The target is a methyltransferase domain-containing protein from Pseudomonadota. Its site consists of an exposed strand and the neighbouring strands, loops and helices.

Target sequence: MLSHAEVQAVGNPPFSCLDAGCGEGYYLRQLVDAATDTQPLSLMGLDISKWAVLAAAKQDAKQMPLSSWVVGSNAHLPVQTGTLDSVLCMFGFPVVSEFARVLKTEGVLLQVEAGTNHLRELREVIYPTLKPERSTETEVPEGFTHHSRERVSYSLALNGSEEIADLLAMTPHLYRASAEGRARAAALDVLNVTVDVHVAQWRRL

The starting design, a 72-residue minibinder: DDDDVVIYIADFDDDDPKILLDDDYYAVELPPGALLVIPKDKELRKEYREELKENGWLDDDDDDDDLLELLR

A model of the two together, with the target as the first chain:
Amino acid sequence: MLSHAEVQAVGNPPFSCLDAGCGEGYYLRQLVDAATDTQPLSLMGLDISKWAVLAAAKQDAKQMPLSSWVVGSNAHLPVQTGTLDSVLCMFGFPVVSEFARVLKTEGVLLQVEAGTNHLRELREVIYPTLKPERSTETEVPEGFTHHSRERVSYSLALNGSEEIADLLAMTPHLYRASAEGRARAAALDVLNVTVDVHVAQWRRL
Amino acid sequence: DDDDVVIYIADFDDDDPKILLDDDYYAVELPPGALLVIPKDKELRKEYREELKENGWLDDDDDDDDLLELLR
């Protein structure tokens, strides 16, 4: 097994990743959990929401600090040009020019967006009228080339109000839910939701 | 200094290297260890203040001086 010293001996720098719109840090924590000891990580989570970033930092401090947590705007990333291996935009607001600026040549933008049916059952509980969603097809962003594109769909059972509340806290729909909608969701014991997402990886030219 | 944030790039003997913060930003440490970045460029702060207002950081009538007070 390669050690940190062996990585240094071959001159490989740590893998760097920015989660642009990181929320409370769920996806960066999953990346850390999936990482092996043979690939050191350099992570930053950025979100404009004060409460999300403070929550992410608080959770990270409890588990030993693994990431930098930054309150800032995707429109003005506080990162030097051409320095990142990867950018995550997970259900976020993409600012393609900034993502292109901060990524190294051959760096990867991972973009995840909601599909037509994503969390439909939860949205039906929260909102009194469910508006039809339009299909959106992600075009190759300027400054990138296609690497991969995939649609992922499956059913997920949420058992107990805690799991439902956790999902609400992780989703963009929280900003639009009324107190009444949140109360309806919190009253549920069980909810089966549809995961329906588009996953795209774009390679920086 | 409270007005500056140092984000370390760990040397090759460190297991926890950090992404380097762009020198064009002020940064303020927020308990419990998060950072708030504020562009040094006054024109970028105009757009940034509007986004901060939309996200509850500033009141609708706050100006650039109110934003810079966060550096203290």

Every structure here, and every gain or loss in binding, is computed rather than measured. At the start, binder L35 and V37 pair with the backbone of the target strand at W69 and V71. Substitutions always refer to the binder, and each step is compared with the best design so far.

## Step 1: L20P and L35I

Is binding stronger or weaker with L20P and L35I?

Prediction: Much stronger, and both are carried forward.

Binder L20 rested against target Q80, whereas P20 only grazes target P78. Binder I35 keeps the strand pairing but loses contact with target V70. The pose shifts, bringing binder K18 against target L66 and binder D22 against target Q80. Proline may stiffen the loop, and isoleucine suits a strand, but neither can be credited alone.

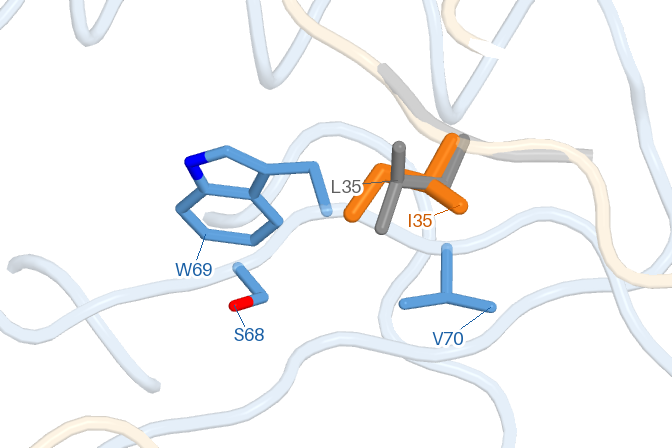
L35I near target S68, W69 and V70, with the old side chain gray, the new one orange and target residues blue. Throughout, dashed lines are the polar contacts of just the one model drawn; some don't hold up in repeat predictions, and the text doesn't count them.

## Step 2: Y8F and K18M

Would Y8F and K18M be worth keeping?

Prediction: Not especially; binding barely changes, and neither is kept.

Binder position 8 loses its contact with target V10. Binder M18 lies against target L66 as lysine did, trading target S67 for S68. The lysine's charge appears dispensable.

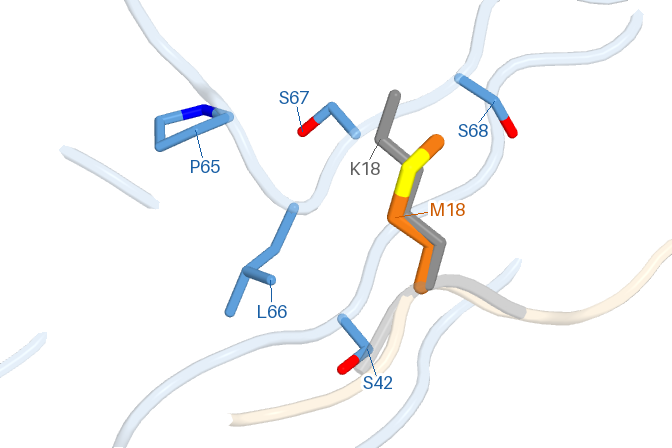
K18M beside target S42, P65, L66, S67 and S68.

## Step 3: I19S

Does I19S weaken or strengthen the binder's grip?

Prediction: It weakens it greatly, so I19 stays.

Binder I19 nestles among target S16, S42, L43, M44 and L84. Serine gives up these contacts for a backbone hydrogen bond to target Q80, and the pose shifts. It is probably too small and polar for this largely hydrophobic patch.

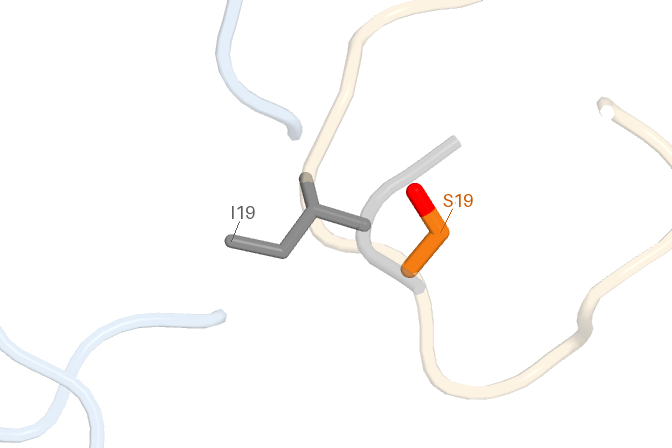
I19S, with the old binder laid onto the new pose.

## Step 4: I19Y and I35V

Up, down or flat: where does binding go with I19Y and I35V?

Prediction: Far down. Both are dropped.

Binder V35 preserves the backbone bonds to target W69 and V71, but binder Y19 finds no steady contact in the shifted pose. Position 19 is the likelier cause: a large ring may not fit where isoleucine does.

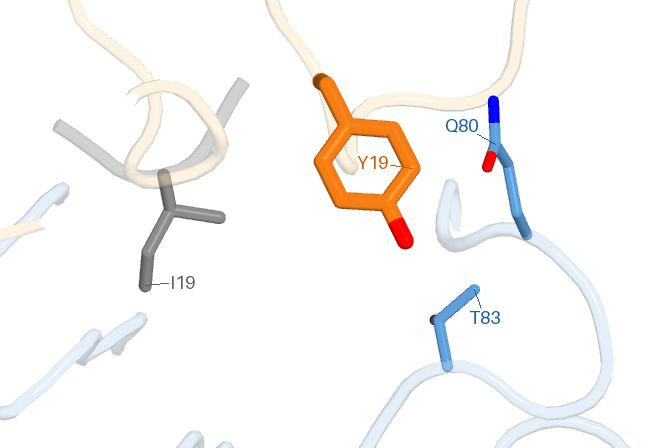
I19Y near target Q80 and T83, with the old binder laid onto the new pose.

## Step 5: L21F and W57F

How is binding affected by L21F and W57F?

Prediction: Positively. Both join the best design so far.

Binder L21 touched target P78, and F21 also reaches target M44 and V70. Binder F57 stays against target K50 and V71 but lacks tryptophan's hydrogen bond to the backbone of target I48. Broader hydrophobic coverage at position 21 may explain the gain, though neither substitution is tested alone.

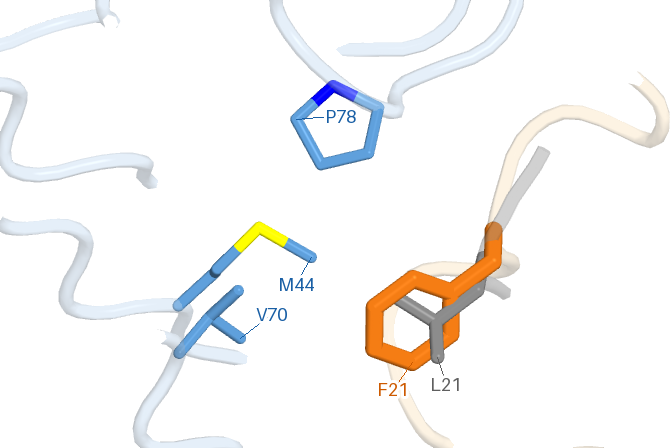
L21F with target M44, V70 and P78.

## Step 6: I19D and L30F

Would a variant with I19D and L30F outcompete the best design so far?

Prediction: No, it would plausibly lose by a wide margin, and it is set aside.

Binder F30 settles against target K50, L54 and V71, a surface leucine only brushed. However, the pose shifts and binder D19 leaves isoleucine's patch, scarcely reaching target Q80. The cost of burying a charge probably keeps aspartate out.

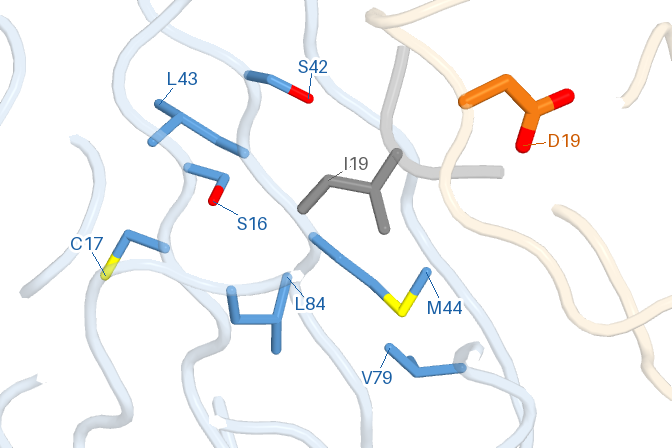
I19D with target S16, S42, L43, M44, V79 and L84.

## Step 7: Y25E and L52R

Which word fits binding with Y25E and L52R: stronger or weaker?

Prediction: Weaker, by a lot. Neither is kept.

Binder Y25 lies against target H76, L77 and P78 and hydrogen-bonds to the H76 backbone; glutamate holds none of these. Binder R52 bonds to the backbone of target I48, which leucine grazed, but brings its positive charge near target K50. Either change could contribute, and the binder adopts a different pose.

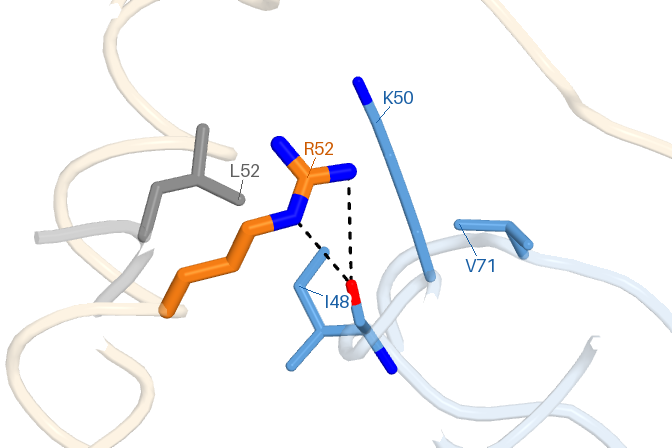
L52R near target I48, K50 and V71, with the old binder laid onto the new pose.

## Step 8: F21I and F57Q

If F21I and F57Q were adopted, would binding benefit?

Prediction: Not especially; it is about the same, so both phenylalanines stay.

Binder I21 only skims target M44, V70 and P78. Binder Q57 leaves target V71 but touches target S49 and K50, bonding to the latter's backbone. Gains may offset losses, or neither ring may be essential.

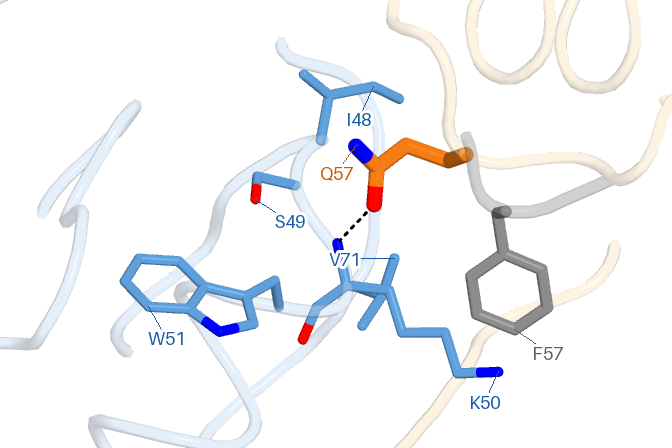
F57Q with target I48, S49, K50, W51 and V71.

## Step 9: Y8F and P20K

Do Y8F and P20K loosen or tighten the grip?

Prediction: Neither; it is essentially unchanged, and the pair is not adopted.

Binder position 8 has no steady contact before or after. Binder K20 brushes target P78 as proline did, along with V79 and Q80. Proline therefore seems replaceable at this lightly engaged position.

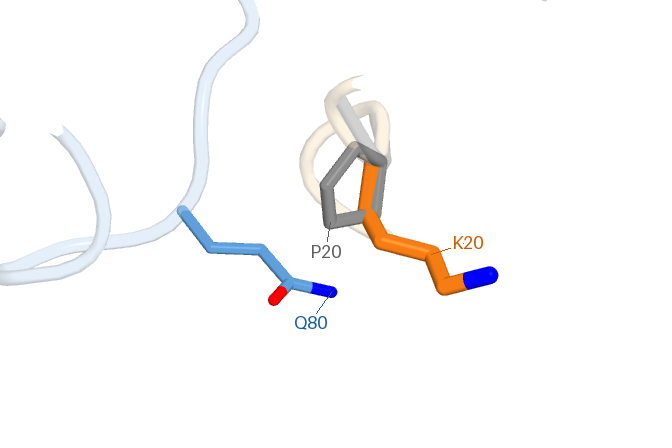
P20K beside target Q80.

## Step 10: F12Y and L52K

Up, down or flat: how do F12Y and L52K move binding?

Prediction: Down. Both are discarded.

Neither ring at binder position 12 makes lasting contact. Binder K52 meets target I48 more fully than leucine did, but the pose shifts. As in step 7, a positive charge may be ill-suited near target I48 and K50, though the contacts do not settle the cause.

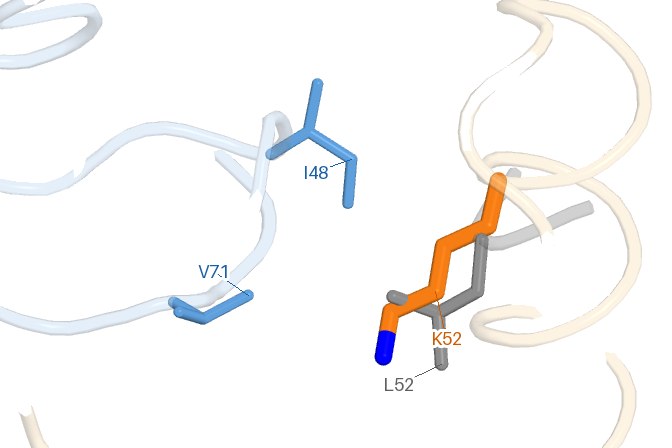
L52K beside target I48 and V71.

## Step 11: K18E and Y25R

How is binding affected by K18E and Y25R?

Prediction: Very negatively, and neither is carried forward.

Binder K18 touched target L66 and S67, while binder Y25 covered target H76 to P78. The variant cannot be placed reliably, so its contacts are unknown. Step 7 makes the loss of tyrosine a suspect, but the charge reversal at position 18 may also matter.

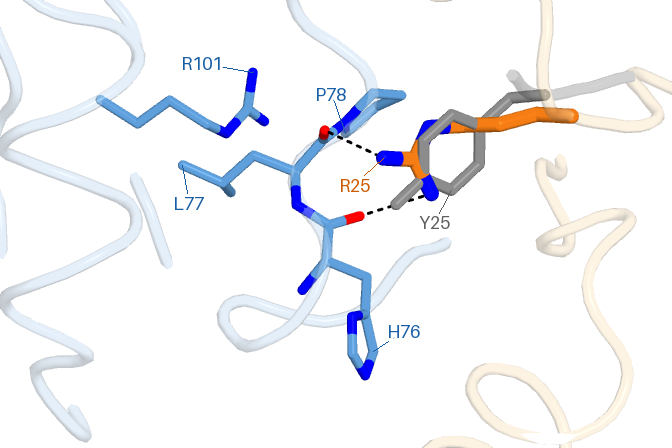
Y25R with target H76, L77, P78 and R101.

## Step 12: F21M and Y48F

Would a variant with F21M and Y48F outcompete the best design so far?

Prediction: No, it would plausibly lose, so it is dropped.

Binder M21 retains target P78 but loses M44 and V70. Binder F48 stays against target G72 and S73 and adds I48, but tyrosine's hydrogen bond to the target V71 backbone disappears. Either loss could explain the decline.

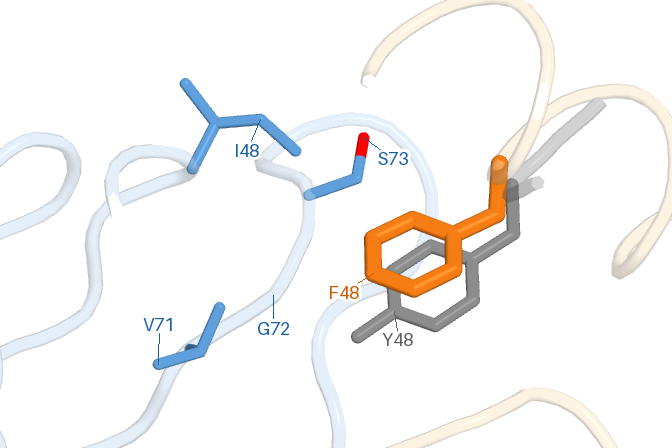
Y48F with target I48, V71, G72 and S73.

## Step 13: P17K and I19D

Stronger or weaker: what becomes of binding with P17K and I19D?

Prediction: Much weaker. Neither is kept.

Binder P17 and I19 both made backbone hydrogen bonds to target S42. Their replacements make no steady contact, and as the pose shifts, binder K18 leaves target L66 and S67. This again suggests that I19 anchors the loop.

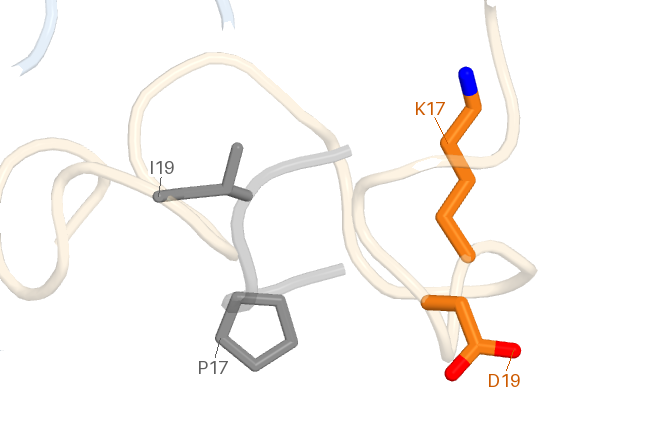
P17K and I19D, with the old binder laid onto the new pose.

## Step 14: L44I

Would L44I be worth keeping?

Prediction: Yes, binding improves, and it is carried forward.

Both side chains rest on target H76. With isoleucine, binder E47 also presses against that histidine, and binder Y48 trades its bond to the target V71 backbone for bonds to the backbones of S73 and H76. The different branching may seat the binder's helix better against this target loop.

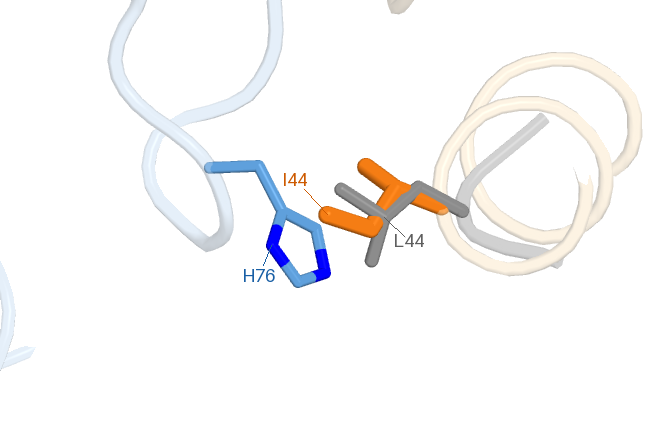
L44I beside target H76.

## Step 15: V37F and N55R

Do V37F and N55R weaken or strengthen the grip?

Prediction: They weaken it greatly, and both are rejected.

Binder F37 keeps valine's contacts with target V70, V71 and P78, while binder R55 keeps target I48 and adds F93. Yet the pose shifts, and binder F21 loses target V70 and P78. The new ring may crowd F21 off their shared surface, though arginine's part is not isolated.

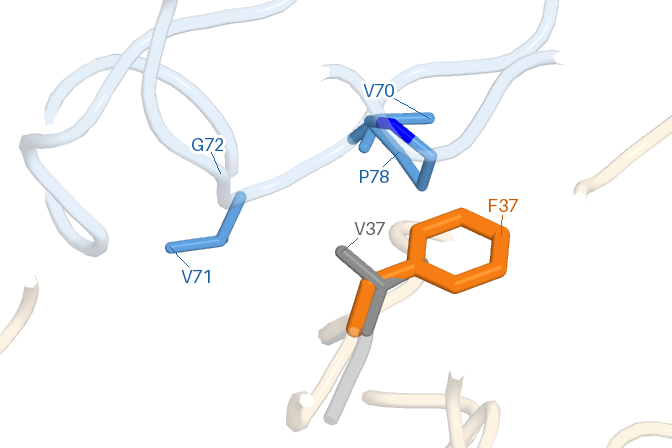
V37F with target V70, V71, G72 and P78.

## What the target wants

The best design overall comes from step 14. It carries L20P, L21F, L35I, L44I and W57F, and is predicted to bind far better than the start, with a confidently modelled interface.

Final sequence: DDDDVVIYIADFDDDDPKIPFDDDYYAVELPPGAILVIPKDKEIRKEYREELKENGFLDDDDDDDDLLELLR

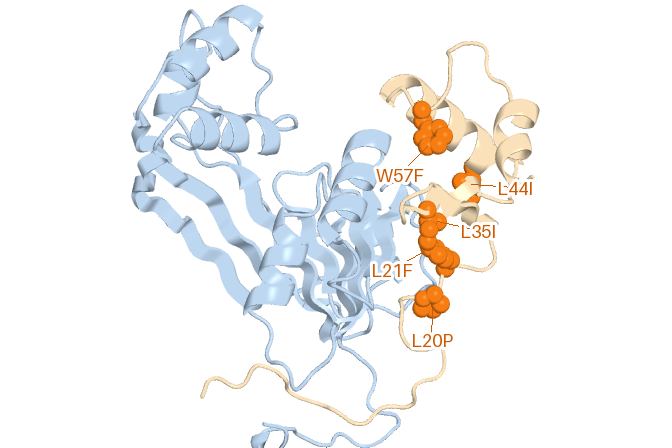
The final complex, with the target pale blue, the binder pale orange and side chains that differ from the start as orange spheres.

The predictions favor a binder strand that pairs with target W69 and V71 through compact, branched residues, I35 and V37. Beside it, they favor binder I19 in the patch formed by target L43, M44 and L84, binder F21 across target M44, V70 and P78, and binder Y25 along target H76 to P78. On the binder's helix, they favor I44 against target H76, Y48 with its hydroxyl available to the target backbone, and uncharged L52 near target I48. Binder positions 8, 18, 20 and 57 tolerate some variation.

The clearest thing to avoid is replacing binder I19, since every variant with serine, tyrosine or aspartate there is predicted to bind far worse. Paired substitutions also argue, less directly, against a charge at binder position 25, a positive charge at 52 and a bulky ring at 37.